Side-chain replacements in a minibinder against a Bacillales VOC family protein

The binder covered a face of β-strands and its bordering loops on the target, a VOC family protein from Bacillales. This surface mixed methionines and aromatic rings with charged side chains. All structures were computed, and each reported effect rested on a prediction of the interface, not on a measurement.

Target sequence: MSRVVHFEIEAKDPEKKMAFYKDVFGWEFQEMMEGYWSVITGPAEDEGIDGGIMKAASEDAVRTINTIKVENLDEYLGKVEQAGGKVTSEKMDIPEVGVFAYCEDIDGLSFGVIEFTAIA

Starting binder, a 70-residue miniprotein: MTVEEEIAELLREEQRKIREYKEEYGASPEPDLEPIAELLRAAREAGVDVRRLRLHARIMIIAIREILKQ

Folding the sequences together gives this model.
């Protein structure tokens, strides 16, 4: 089985969005680079997932994008296409981290797929 | 400085380089992620819990792609 391990929030106004989630849920944020913040939703040992926030490309692109962990990216990209989805990005390979790609499901809903590099 | 802060500095540096390249040549360059990879390798060898770092490293992938779209 393959679990969701990360989420991305695309926001019209990231500063206001971060203030909302901090006020309501106590989430923490760190700017990782201009225009992109990491989101910590709890201690690493607790159940749950962490995410990121960035500015939406347009006002109509406000959304959340889930990323699903798989054991083999190429295998699952093939399964996505066989099931009627699409691979919508090139594969991005980050040494020591893993490989990932964006996809769309049968309704055109965007999601990510990642294969992490094995940890010794 | 924490490993997370070091990663953020490397991302900001790469963001700046990519922006300068796009302004000069009008095209998106291939990101250079090796410095971050070396940092993560060193942190893993030093016993830092890289599982949390790997979850945040996906953020780096997305951020770099968003920079390249600009």

The binder's first helix lay against target Met32, Met33 and Glu34, its second against Ile94, Pro95 and Glu96, and its third across the strands. Each mutant was made from the running best, initially the starting binder, and compared with it. All replacements were in the binder.

The Ile62Tyr mutant, altered in the third helix, was predicted to bind as well as the running best and was not kept. The isoleucine had packed against target Glu8 and Tyr36, whereas the tyrosine reached Met54. Binder Glu66 lost Met54 but also escaped the like charge of target Glu10, so gains and losses may have cancelled.

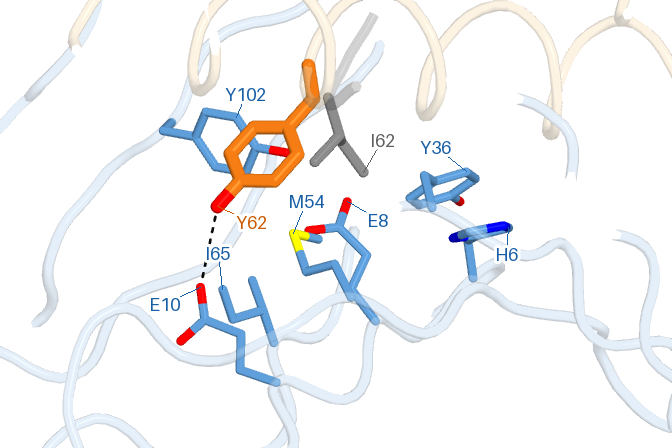
Ile62Tyr with target Glu8, Tyr36 and Met54, showing the old side chain in gray, the new in orange and target residues in blue. Each close-up shows one of several predicted models, with close polar atoms joined by dashes; the text counts only contacts that most of the models share.

In the model, Arg41Gln in the second helix and Arg65Trp in the third rendered the binder no more or less sticky, and neither was retained. Neutral glutamine still touched target Glu96 but lost the salt bridge, while position 65 moved from target Tyr102 to Met92. Either the bridge mattered little or the tryptophan compensated.

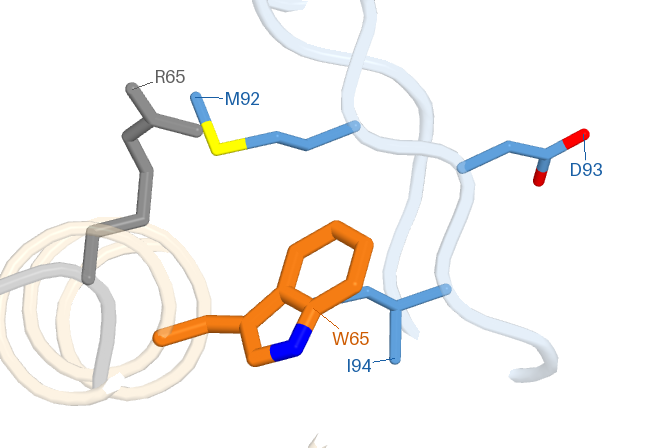
Arg65Trp near target Met92, Asp93 and Ile94, with the old binder laid onto the new pose.

With Ile59Pro and Met60Ala in the third helix, the binder was expected to bind more avidly, and this mutant became the running best. Position 59 kept target His6 and Tyr36 and traded Ser38 for Glu8. The alanine packed against target Met33 and Tyr36, where the methionine had made no stable contact. Smaller side chains may have let the helix sit closer, although proline usually strains helices and neither replacement was tested alone.

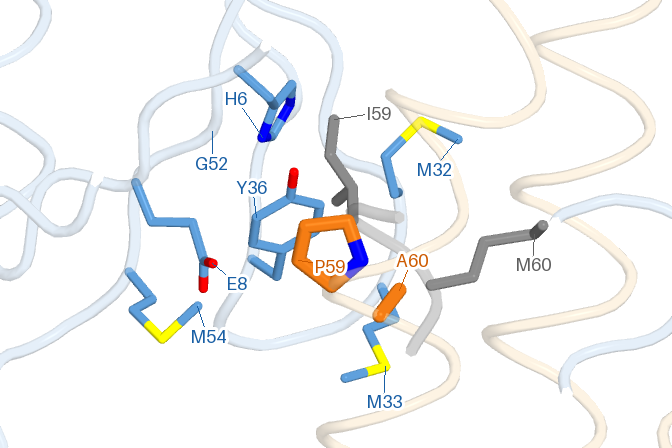
Ile59Pro and Met60Ala with target His6, Glu8, Met33 and Tyr36.

Carrying Arg52Glu and His56Gln in the third helix, the mutant was probably a weaker binder and was discarded. Arg52 had formed a salt bridge with target Asp50, hydrogen-bonded to the Gly42 backbone and packed against Ala44; glutamate only grazed Ala44. His56 had touched target Ser38 and Ile40 and hydrogen-bonded to Asp50, but glutamine found no lasting partner. Both links to Asp50 were thus lost, and a negative charge was a poor match for it.

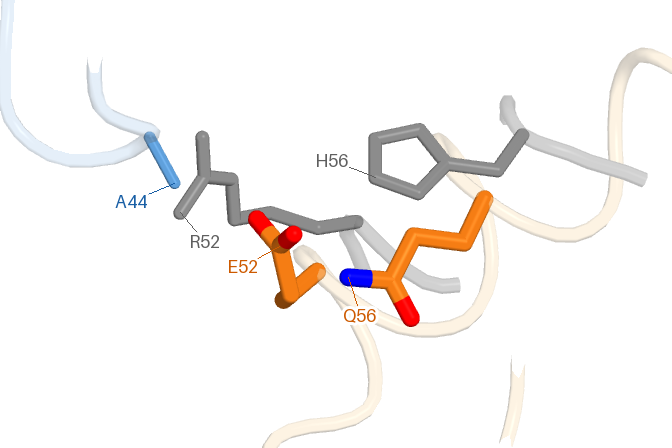
Arg52Glu and His56Gln with target Ala44, the old binder laid onto the new pose.

The mutant with Arg12Gln in the first helix and Arg41Lys in the second was predicted to bind about as tightly as the running best, which stayed in place. Position 12 lost its hydrogen bond to the target Glu31 backbone and position 41 its salt bridge to Glu96, while packing on Met33 and Glu96 persisted. Those polar bonds therefore appeared dispensable.

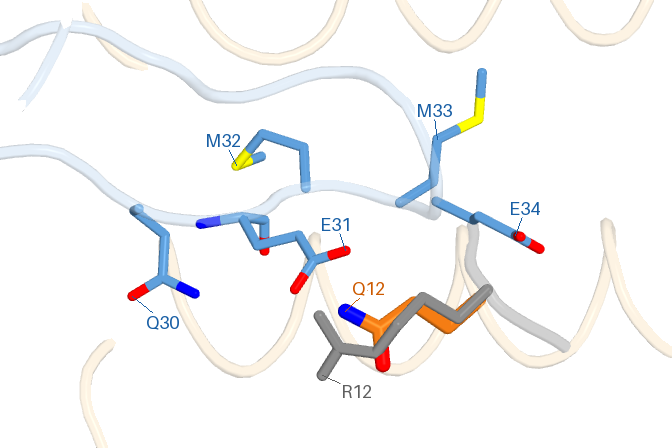
Arg12Gln beside target Glu31, Met32 and Met33.

Glu5Pro in the first helix and Arg52Tyr in the third rendered the modelled binder less sticky and were dropped. Position 5 only brushed target Gln30 before and after. The tyrosine kept Ala44 but lost the bonds to Gly42 and Asp50, and the pose shifted. The missing positive charge was a plausible cause, though the proline could have contributed.

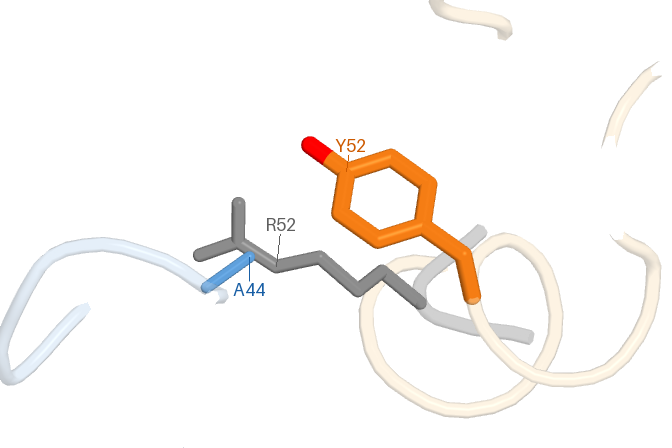
Arg52Tyr near target Ala44, with the old binder laid onto the new pose.

With Arg52Glu and Arg54Ile in the third helix, the binder was expected to bind less avidly, and the pair was set aside. Glutamate again gave up target Gly42 and Asp50. The isoleucine preserved packing on target Val97 and Phe116 but could not hydrogen-bond to the Thr117 backbone as Arg54 had. Binder Glu4 and Ile7 also left target Met32.

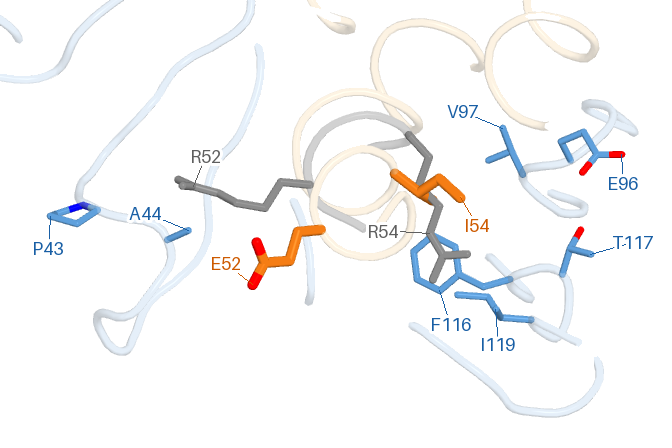
Arg52Glu and Arg54Ile with target Ala44, Val97, Phe116 and Thr117.

Carrying Arg54Gly alone, the mutant was probably a stronger binder and became the running best. Glycine lost target Phe116 and Thr117 and scarcely reached Val97. However, binder Arg51 now packed on Phe116, albeit near the like charge of target Lys69, and binder Arg58 gained a hydrogen bond to target Tyr102. Removing a long side chain may have let its neighbours settle.

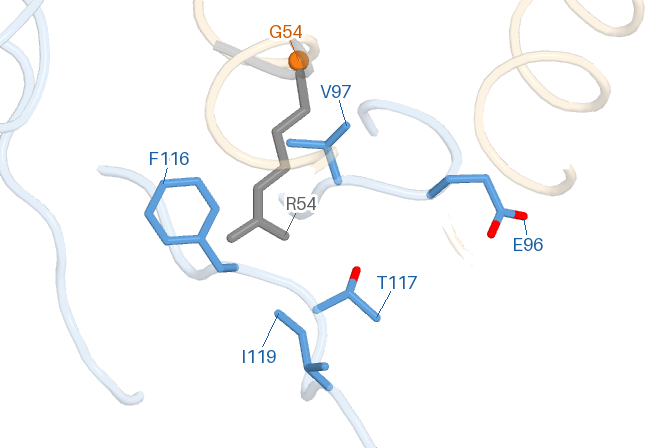
Arg54Gly with target Val97, Phe116 and Thr117.

The mutant with Arg52Met and Leu55Tyr in the third helix was predicted to bind far less tightly and was rejected. Leu55 had packed on target Val5, His6 and Phe116, with a backbone hydrogen bond to His6. The tyrosine lost that bond and extended to Thr67, Phe100 and Ile114. Methionine abandoned target Gly42, Ala44 and Asp50, and binder His56 also lost Asp50. The ring's new contacts apparently could not offset these losses.

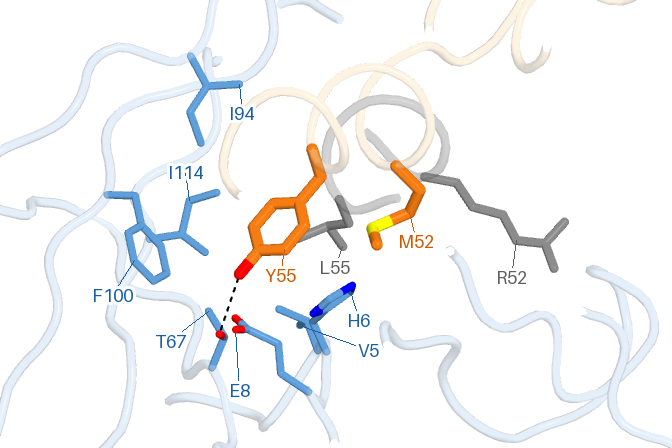
Arg52Met and Leu55Tyr with target Val5, His6, Thr67, Phe100 and Ile114.

In the prediction, Gln15Lys in the first helix and Arg51Tyr in the third rendered the binder much less sticky, and neither was kept. Gln15 had packed on target Met33 and Glu34 and hydrogen-bonded to the Glu34 backbone. The binder adopted a different pose, with the lysine salt-bridged to target Glu96 and the tyrosine holding neither Phe116 nor Ile119, which Arg51 had touched. Which replacement caused the move was unresolved.

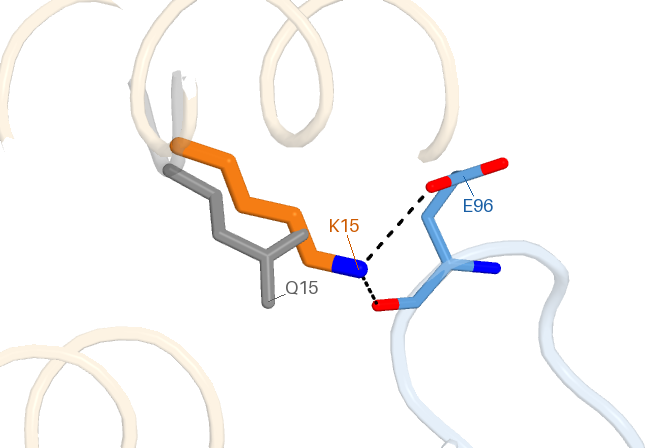
Gln15Lys with target Glu96, the old binder laid onto the new pose.

With Arg51Glu and Ile62Val in the third helix, the binder was expected to bind more avidly, and both were carried forward. Glutamate kept target Phe116, lost Ile119 and removed the like-charge pairing with Lys69. Valine packed on target Met92 and Phe100, as the isoleucine had by this stage, and binder Arg58 gained contacts with target Glu8 and Thr67. Relief of repulsion was a plausible reason, but the two effects were not separated.

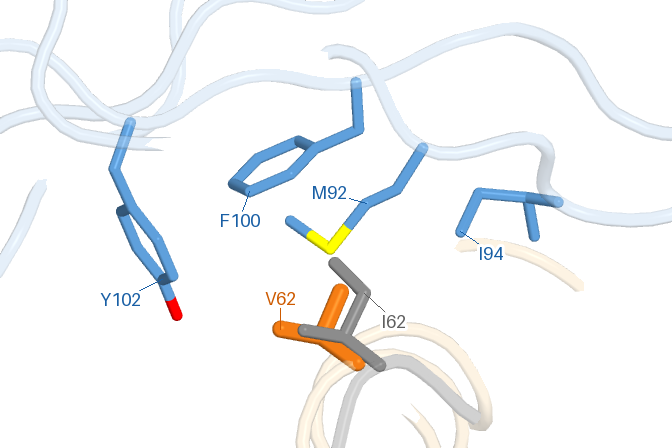
Ile62Val with target Met92, Ile94, Phe100 and Tyr102.

Carrying Ala57Asp in the third helix, the mutant was probably a far weaker binder and was discarded. The alanine had only grazed target Met32, and the aspartate made no stable contact. The pose shifted, separating binder Glu51 from target Phe116 and binder Arg52 from the Gly42 backbone. Direct contacts did not explain this, though a charged group may have fitted poorly here.

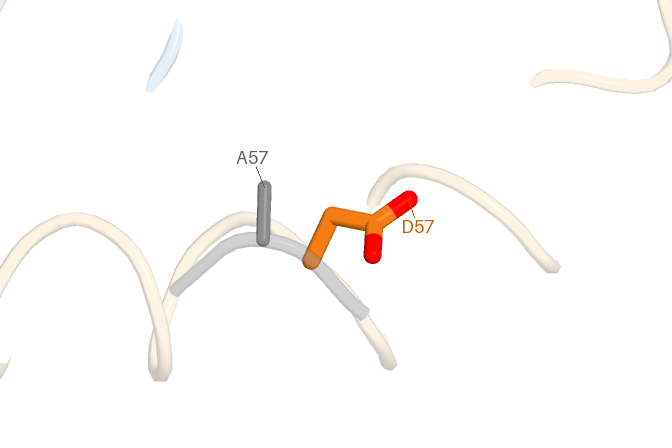
Ala57Asp, with the old binder laid onto the new pose and no target residue close enough to draw.

The Glu51Gly mutant was predicted to bind far less tightly and was not retained. Packing on target Phe116 nearly vanished, and binder Arg58 lost its packing on target Glu8. Glycine also avoided repulsion with target Lys69, so the glutamate presumably offered more, perhaps through its packing, charge or support of the helix.

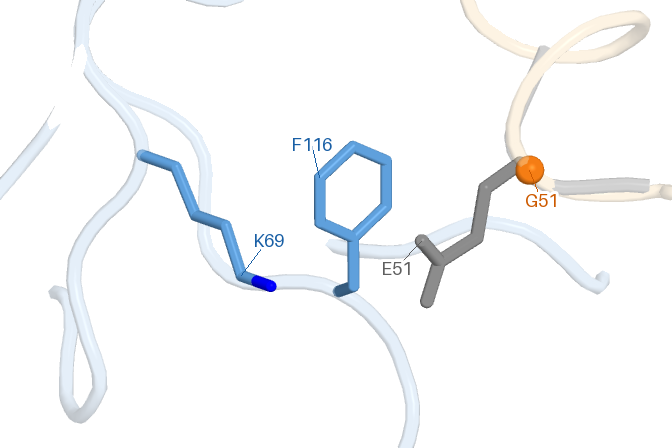
Glu51Gly with target Lys69 and Phe116.

Leu11Trp and Arg12Trp in the first helix rendered the binder much less sticky in the prediction and were dropped. Leu11 had rested on target Met32, and Arg12 on Met33 with a hydrogen bond to the Glu31 backbone. The mutant could not be placed reliably, so its contacts were unknown. Adjacent tryptophans may have been too bulky.

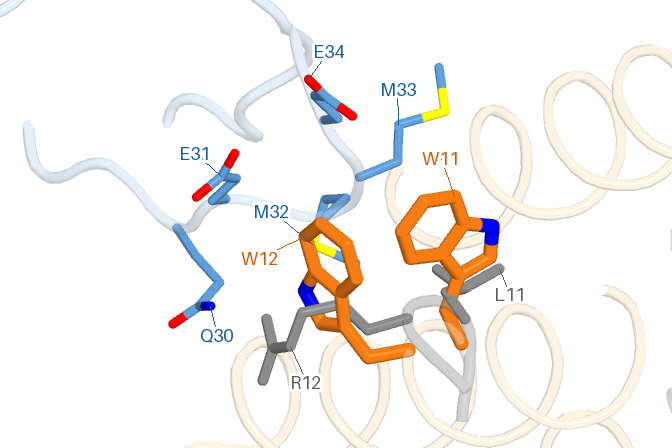
Leu11Trp and Arg12Trp near target Glu31, Met32 and Met33.

With His56Asn and Pro59Asn in the third helix, the binder was expected to bind much less avidly, and the pair was rejected. Asn56 kept target Ser38 but lost Ile40 and Asp50. Both asparagines hydrogen-bonded to target His6, and Asn59 also to Tyr36, where the proline had simply packed on His6 and Glu8. Binder Leu55 lost its bond to His6 and binder Arg58 its bond to Tyr102, suggesting that the new bonds displaced better ones.

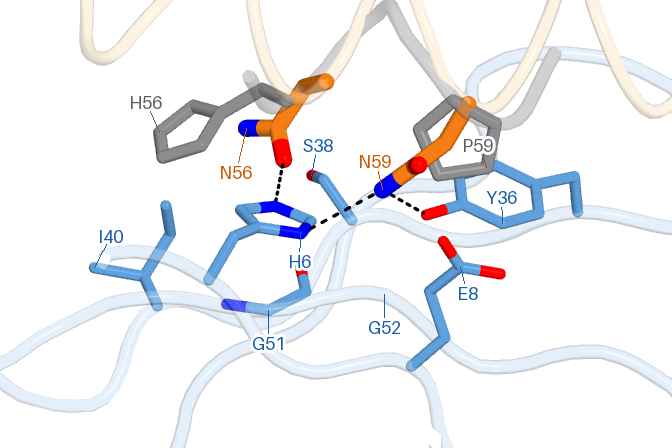
His56Asn and Pro59Asn with target His6, Glu8, Tyr36, Ser38 and Ile40.

Carrying Leu40Tyr in the second helix and Arg52Phe in the third, the mutant was probably a far weaker binder and was set aside. The tyrosine added target Val97 to the leucine's contact with Glu96, but the phenylalanine held none of Gly42, Ala44 or Asp50. Every mutant lacking Arg52 had fared worse, which implicated that residue, although it was never replaced alone.

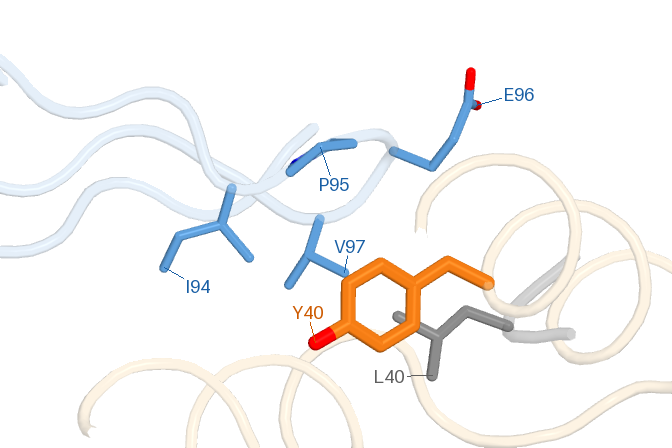
Leu40Tyr with target Pro95, Glu96 and Val97.

The best design overall combined Arg51Glu, Arg54Gly, Ile59Pro, Met60Ala and Ile62Val. It was predicted to bind far better than the starting binder, through a confidently modelled interface.

Final sequence: MTVEEEIAELLREEQRKIREYKEEYGASPEPDLEPIAELLRAAREAGVDVERLGLHARPAIVAIREILKQ

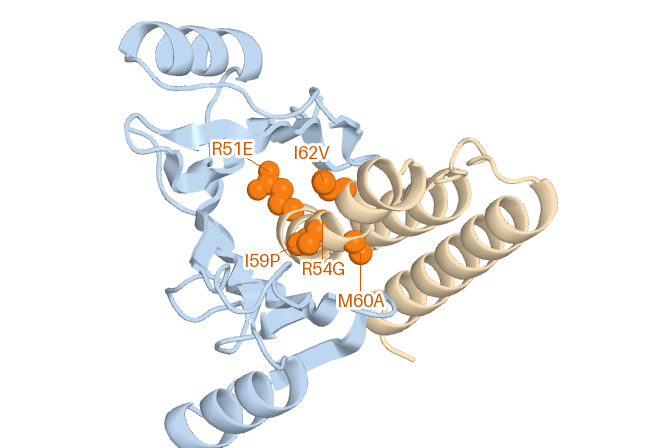
The final complex, with the target in pale blue, the binder in pale orange and side chains that differ from the start as orange spheres.

The predictions favored an interface carried mainly by the binder's third helix. Arg52 supplied a positive charge and His56 a hydrogen bond to target Asp50, and Leu55 gave aliphatic packing on target Val5, His6 and Phe116. Arg58, never replaced, bonded to target His6, Glu8, Thr67 and Tyr102. Glutamate suited position 51 beside target Phe116 and Lys69, and compact residues suited positions 54, 57, 59 and 60, while position 62 accepted several hydrophobic sizes. Binder Leu11 and Gln15 held target Met32 to Glu34, whereas the salt bridge from binder Arg41 seemed optional. The predictions disfavored glycine at 51 and aspartate at 57 and, on the evidence of paired replacements only, loss of Arg52 or His56 and adjacent tryptophans at 11 and 12.